The starting design was a 118-residue nanobody directed at a hemerythrin-like domain-containing protein from Pseudomonadota.

Target sequence: MKRDPRLIPFSKEHHQTLKLGNYLRRLTEIEADPAITLKQIQALLESANRAVNEDRASLLNHFAEEERLLQPILDQWSDQHFNHQFQAEHQQLRQILLRNEWTLNELIDLGTLLIAHTRFEERSLFPAIENYWALS

Starting nanobody sequence: QVQLVESGGGLVQAGGSLRLSCAASGSVQIINTVGWYRQAPGKERELVAAIKLVGSITYYADSVKGRFTISRDNAKNTVYLQMNSLKPEDTAVYYCAARLWGQKDDYWGQGTQVTVSS

The predicted pose of the binder on its target:
């Protein structure tokens, strides 16, 4: 099953979103490294903070453009579960991304949320939108 | 590299409530876990409640489940223990402990006394 051309640009942007999410999740590996020093942990914290700050503008634009296309469609549906999750996850991500500094725990949680949100869109939301378009 | 200060202890009647605070300073951005322990006279120190900050995953000892709630305020670098329906057997010195990412040893506060009268 091929992605609808109207959604392809978003699915392509999801590659970078998942790259960042996976990078942030790898910070959990600190617990598995018996030789890691406090200086190394501080450097990982700084690098991860910089990575999120560098991706912020692209991520915020991605959310806004998804909303422009999909919100009018989702608002029409009698079952609002997809609409509520879509809006709630975008709102949560925006609130996190509008900061400029995060703790190590917050960065790991952001990685988890980025991956889960991307999976929600690719595996649940986009197929539902494509089915709607096929029937319209 | 972390300093912990407990507050909020005191004397309270059975059935009453107290909220303990654990304020952290120093290397707070790399705290992994915060726990509350208690020690009654003549007894071993025991873990009461803990929170792993990633995912806000909580743990409670069976003796306090449903009565105590651990929570956090990231802006204040403070972890709370809300203690409701207090019983005389909850009487103890309560200690806050924190563990940093990548470290084995805990940092400890000096403790705050909780006394529950019948």

All structures and binding outcomes here came from computational prediction, and none was measured in an experiment. Residues were numbered sequentially along each chain, without an antibody numbering scheme.

The nanobody sat on a mostly helical surface with all three CDR loops engaged. In CDR1, Gln29 packed against target Leu45 and Thr103, hydrogen-bonded to target Glu101, and formed a backbone-to-backbone hydrogen bond with target Leu104. Binder Ile30 rested on target Ile41, the backbone of binder Ile31 hydrogen-bonded to target Asn105, and binder Asn32 hydrogen-bonded to target Glu31.

In CDR2, Leu53 and Val54 both lay against target Asn105, with Val54 also reaching target Ile108, while the Gly55 backbone hydrogen-bonded to target Asp109. From CDR3, Trp101 covered target Thr28, Ile30, Glu31, Leu104 and Ile108 and hydrogen-bonded to target Asn105. Framework Gln1 touched target Leu38. This design was the first reference, meaning the best design so far, on which each mutation was made and against which it was judged.

## Trial 1: Gln29Trp

Gln29Trp, in CDR1, scored far below the reference and was dropped. Glutamine had combined packing on target Leu45 and Thr103 with a hydrogen bond to target Glu101. No reliable pose emerged for the variant, so its contacts were unknown, but a rigid indole may have been a poor substitute for a slender chain with a polar tip.

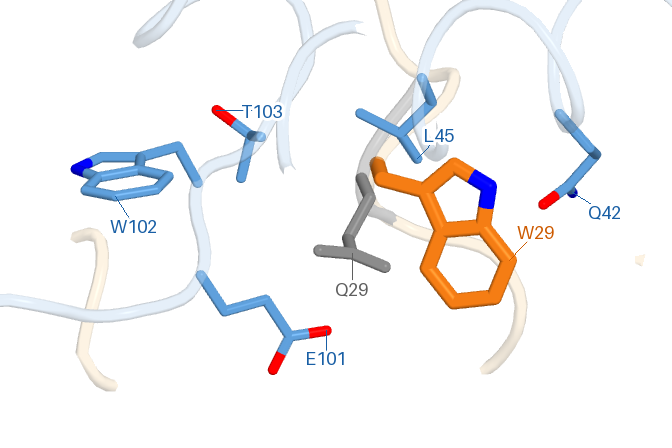
Gln29Trp laid onto the earlier design's pose near target Gln42, Leu45, Glu101, Trp102 and Thr103, with the old side chain gray, the new one orange and target residues blue. Each close-up shows one of several predicted models, with close polar atoms joined by dashes; the text counts only contacts that most of the models share.

## Trial 2: Ile31Ala

With Ile31Ala, also in CDR1, predicted affinity decreased sharply, and the reference stood. The variant could not be placed on the target with confidence. Isoleucine had bonded to target Asn105 through its backbone, which alanine shares, so the contacts did not explain the loss.

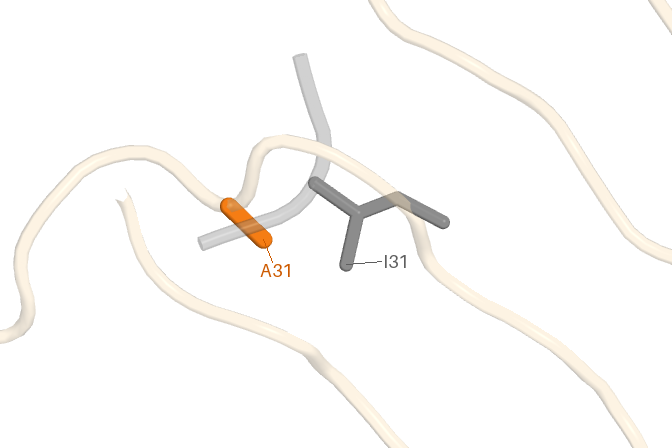
Ile31Ala, with no target residue close enough to be drawn.

## Trial 3: Ile31Ser

Ile31Ser scored far below the reference, again without a dependable pose. A small polar residue did no better than a small nonpolar one. Together, the two results suggested that the bulk of isoleucine helped shape CDR1 and present its backbone to target Asn105. Ile31 was retained.

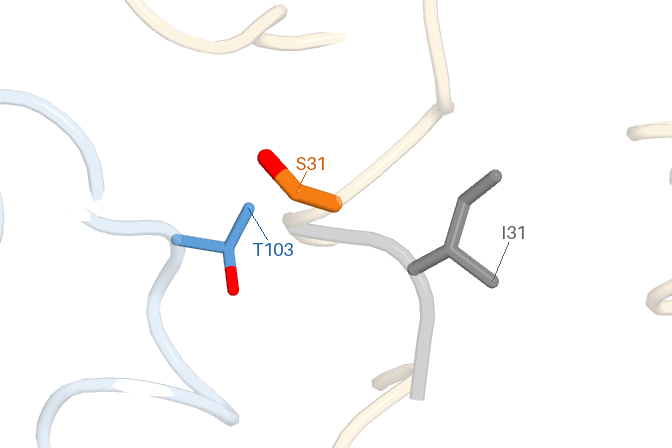
Ile31Ser beside target Thr103.

## Trial 4: Gly55Thr

Gly55Thr, in CDR2, brought a large decrease in predicted affinity and was discarded. The glycine backbone had hydrogen-bonded to target Asp109, whereas the variant's binding mode was uncertain. Glycine can adopt backbone angles that are unfavorable for a β-branched residue, so threonine may have distorted the turn that made this bond.

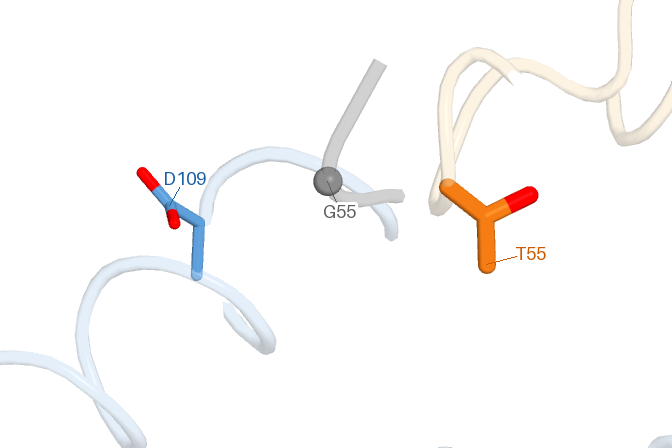
Gly55Thr beside target Asp109.

## Trial 5: Leu53Ile

Leu53Ile, in CDR2, scored well below the reference, a large loss that left leucine in place. Leucine had packed against target Asn105, and its isomer gave no trustworthy complex. Size and hydrophobicity were essentially unchanged, which pointed to shape: branching closer to the backbone may have upset the loop or its fit against the asparagine.

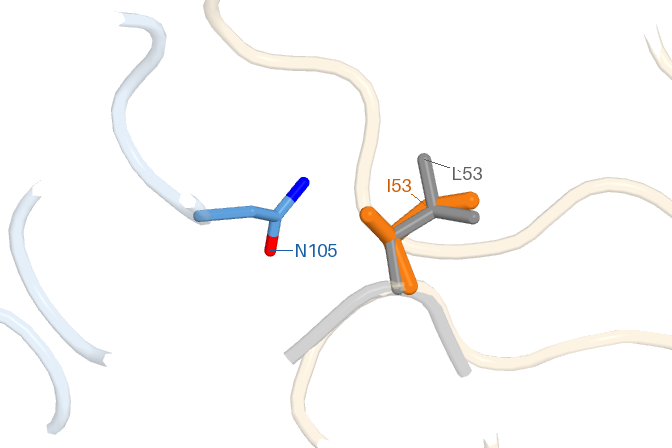
Leu53Ile beside target Asn105.

## Trial 6: Gln29Phe

Predicted affinity decreased steeply with Gln29Phe, and glutamine stayed. The variant had no convincing pose. A phenyl ring could in principle pack on target Leu45, but it has no donor to replace the hydrogen bond to target Glu101, and that may have contributed to the loss.

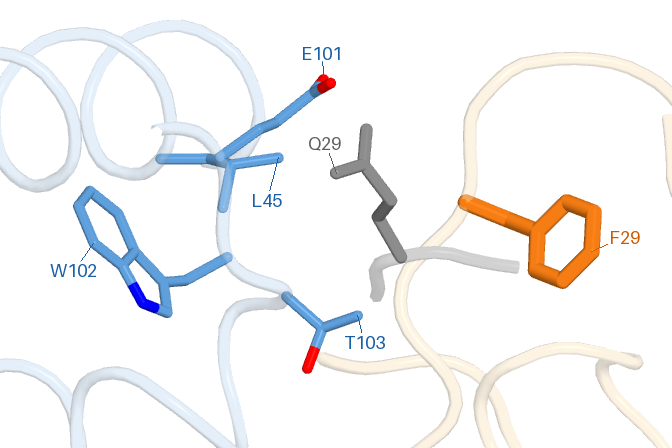
Gln29Phe laid onto the earlier design's pose near target Leu45, Glu101, Trp102 and Thr103.

## Trial 7: Gln29Tyr

Gln29Tyr also scored far below the reference and was set aside, its position on the target unresolved. Tyrosine offered a hydroxyl that could donate a hydrogen bond, yet it fared like the other aromatics. Reaching target Glu101 probably required a flexible side chain as well as a donor.

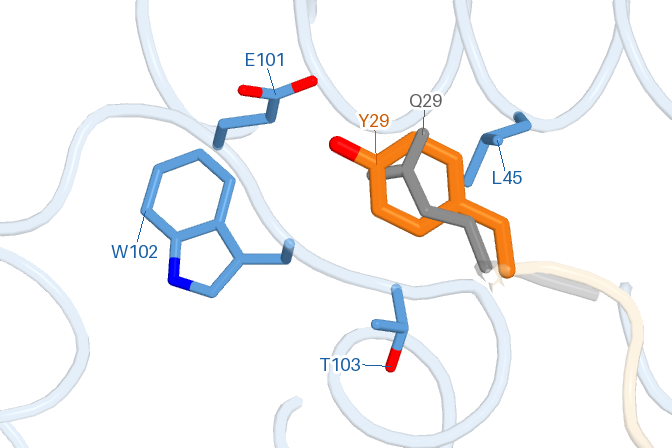
Gln29Tyr laid onto the earlier design's pose near target Leu45, Glu101, Trp102 and Thr103.

## Trial 8: Gln103Ile

Gln103Ile, in CDR3, decreased predicted affinity and was not kept. The glutamine had only grazed target Leu38, and the isoleucine made similarly faint contact with target Ile41. A hydrophobic side chain at this edge thus gained no substantial packing, although such marginal contacts did little to explain the decline.

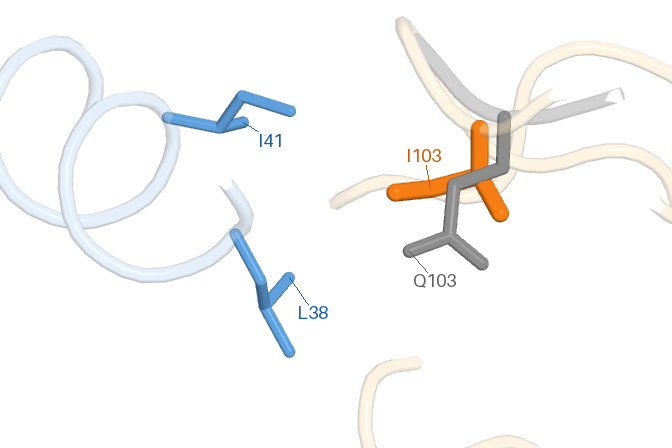
Gln103Ile near target Leu38 and Ile41.

## Trial 9: Val54Ser

Val54Ser, in CDR2, scored about level with the reference, which remained unchanged. Valine had packed on target Asn105 and Ile108. Serine kept the packing on Asn105, added a backbone hydrogen bond to it, and hydrogen-bonded to target Asp109, but lost touch with Ile108. The polar gains and the hydrophobic loss appeared to cancel.

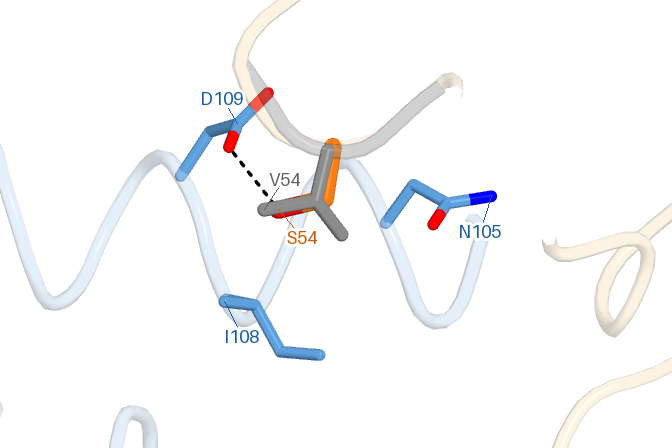
Val54Ser among target Asn105, Ile108 and Asp109.

## Trial 10: Val54Ala

Val54Ala increased predicted affinity, and the variant became the reference. Like serine, alanine gained a backbone hydrogen bond to target Asn105, but like valine it packed on both Asn105 and Ile108. A smaller side chain probably let the backbone approach the asparagine, while the methyl group preserved the nonpolar contact that serine had given up.

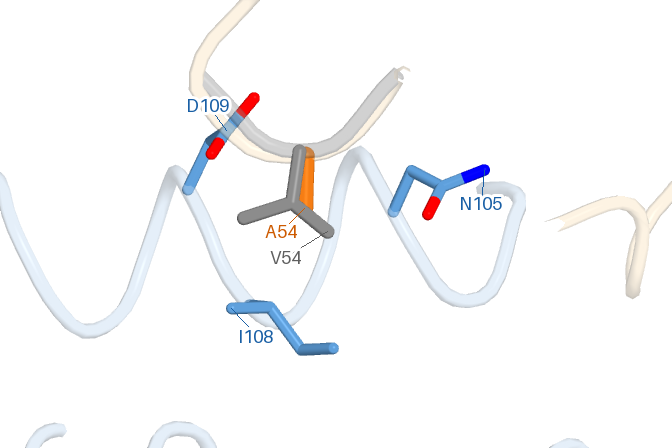
Val54Ala among target Asn105, Ile108 and Asp109.

## Trial 11: Gly102Met

Gly102Met, in CDR3, scored far below the new reference and was rejected. In that reference, the glycine backbone hydrogen-bonded to target Glu31. The methionine variant yielded no reliable complex. Its side chain may have crowded a close approach to the target or changed the loop's shape next to binder Trp101.

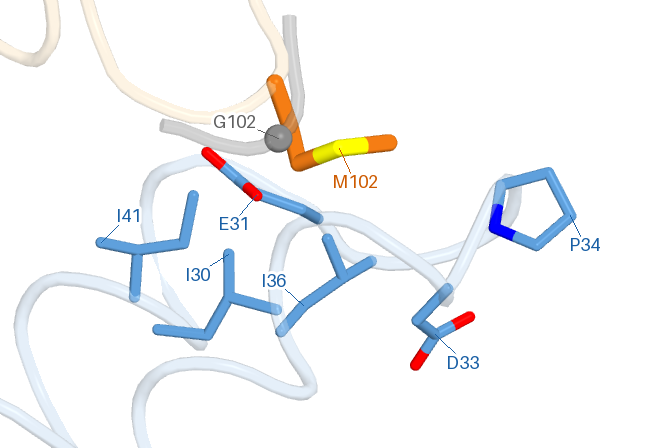
Gly102Met near target Ile30, Glu31, Asp33, Pro34, Ile36 and Ile41.

## Trial 12: Asn32Arg

Asn32Arg, in CDR1, scored above the reference and was carried forward alongside Ala54. Asparagine had made a neutral hydrogen bond to target Glu31, while arginine packed against that glutamate and formed a salt bridge with it. A long, positively charged side chain suited this acidic partner, and the gain apparently outweighed the loss of contact between binder Gln103 and target Leu38.

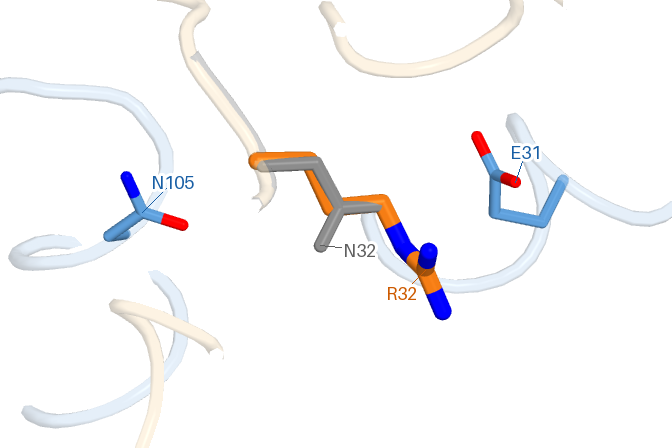
Asn32Arg near target Glu31 and Asn105.

## Trial 13: Gln29Trp

Gln29Trp, now made alongside Arg32 and Ala54, greatly decreased predicted affinity and was dropped again. This time there was a pose to examine. Tryptophan packed broadly on target Leu38, Ile41, Gln42, Leu45, Thr103 and Leu104. However, it lost the hydrogen bonds that glutamine made in this reference, to target Glu101 and to the backbones of target Trp102 and Leu104.

Binder Ala54 also lost its backbone bond to target Asn105, suggesting that the disturbance extended into CDR2. Broader packing did not seem to compensate for the missing polar contacts.

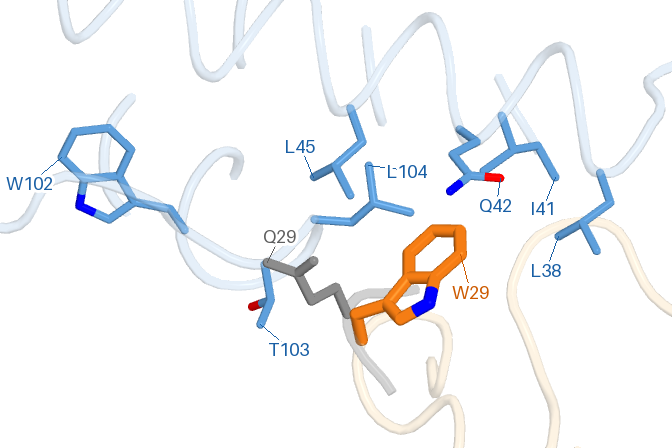
Gln29Trp among target Leu38, Ile41, Gln42, Leu45, Trp102, Thr103 and Leu104.

## Trial 14: Gln29Arg

With Gln29Arg, predicted affinity increased, and the mutation joined Arg32 and Ala54 in the reference. Arginine preserved glutamine's packing on target Leu45 and Thr103 and its bonds to the backbones of target Trp102 and Leu104. It also packed on target Glu101 and formed salt bridges with both Glu101 and Glu46. Unlike the aromatic rings, its flexible chain could apparently follow the existing path while delivering a positive charge to the acidic residues.

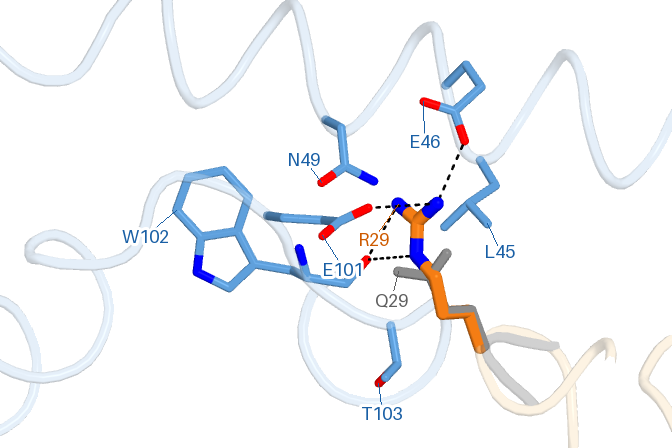
Gln29Arg among target Leu45, Glu46, Asn49, Glu101, Trp102 and Thr103.

## Trial 15: Gly102Pro

Gly102Pro scored far below the reference, so glycine stayed in CDR3. The variant could not be docked with any certainty. Proline restricts the backbone and lacks the amide hydrogen that glycine probably donated to target Glu31. Since methionine has that hydrogen and also fared badly, the broader requirement seemed to be glycine's small size or conformational freedom.

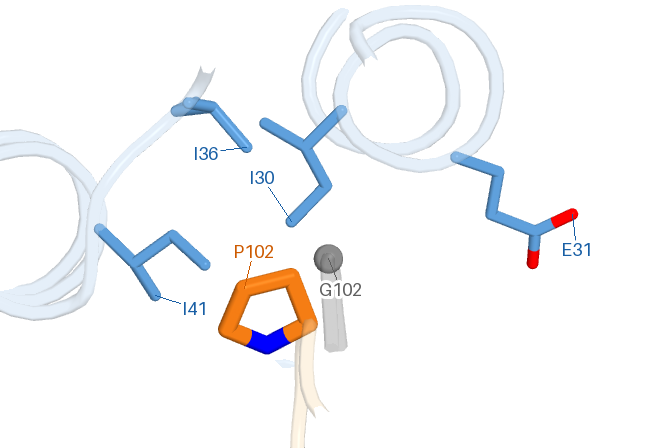
Gly102Pro near target Ile30, Glu31, Ile36 and Ile41.

## Trial 16: Arg32Lys

Arg32Lys left predicted affinity essentially unchanged, and arginine was kept. Lysine reproduced both the packing and the salt bridge with target Glu31, although binder Trp101 lost its contact with target Ile30. The tie suggested that position 32 benefited from a positive charge on a long chain, with no particular need for a guanidinium group.

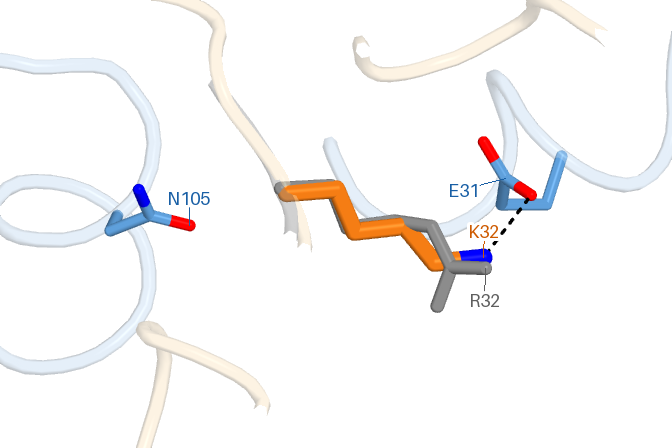
Arg32Lys near target Glu31 and Asn105.

## Trial 17: Trp101Leu

Trp101Leu, in CDR3, caused a large decrease in predicted affinity and was not adopted. Tryptophan had spanned target Thr28, Ile30, Glu31, Leu104 and Ile108 while hydrogen-bonding to target Asn105. No credible pose was found with leucine. Although hydrophobic, it offered neither the broad flat surface nor the ring NH, and either may have been needed.

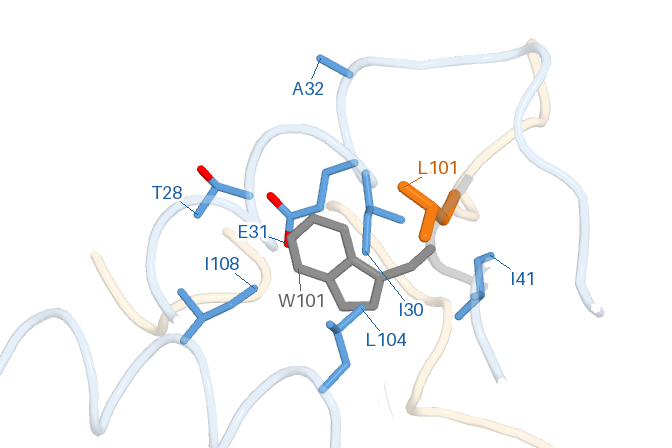
Trp101Leu among target Thr28, Ile30, Glu31, Ala32, Ile41, Leu104 and Ile108.

## The final design

The best design was the reference established in trial 14, carrying Gln29Arg, Asn32Arg and Val54Ala. It scored far above the starting nanobody, and its interface was predicted with confidence.

Final nanobody sequence: QVQLVESGGGLVQAGGSLRLSCAASGSVRIIRTVGWYRQAPGKERELVAAIKLAGSITYYADSVKGRFTISRDNAKNTVYLQMNSLKPEDTAVYYCAARLWGQKDDYWGQGTQVTVSS

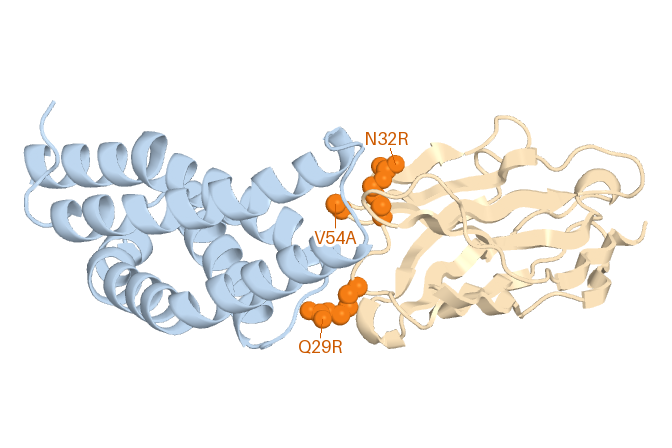
The whole final complex, with the target pale blue, the binder pale orange and the side chains that differ from the start shown as orange spheres.

## What the predictions favored

The predictions favored a binder that covered the target's nonpolar patch and met the surrounding glutamates with long, positively charged side chains. Binder Trp101 supplied broad packing, including on target Leu104 and Ile108, and binder Ile30, which was never varied, lay on target Ile41 and Leu104. Arginine at binder position 29 paired with target Glu46 and Glu101 while preserving the bonds to the target backbone. Arginine or lysine at binder position 32 paired with target Glu31.

Elsewhere the preference was for residues that seemed to support a close backbone fit. Around target Asn105, the binder did best with isoleucine at 31, leucine at 53 and a small, nonpolar alanine at 54. Glycines at binder positions 55 and 102 made backbone hydrogen bonds to target Asp109 and Glu31, respectively.

The changes to avoid in the binder, by these predictions, were aromatic rings at 29, small residues at 31, isoleucine at 53 or 103, leucine in place of Trp101, and added side chains at either glycine. Extra packing or hydrogen bonds did not help when they came at the expense of existing contacts, whereas each mutation carried forward kept its residue's partners and added a complementary interaction.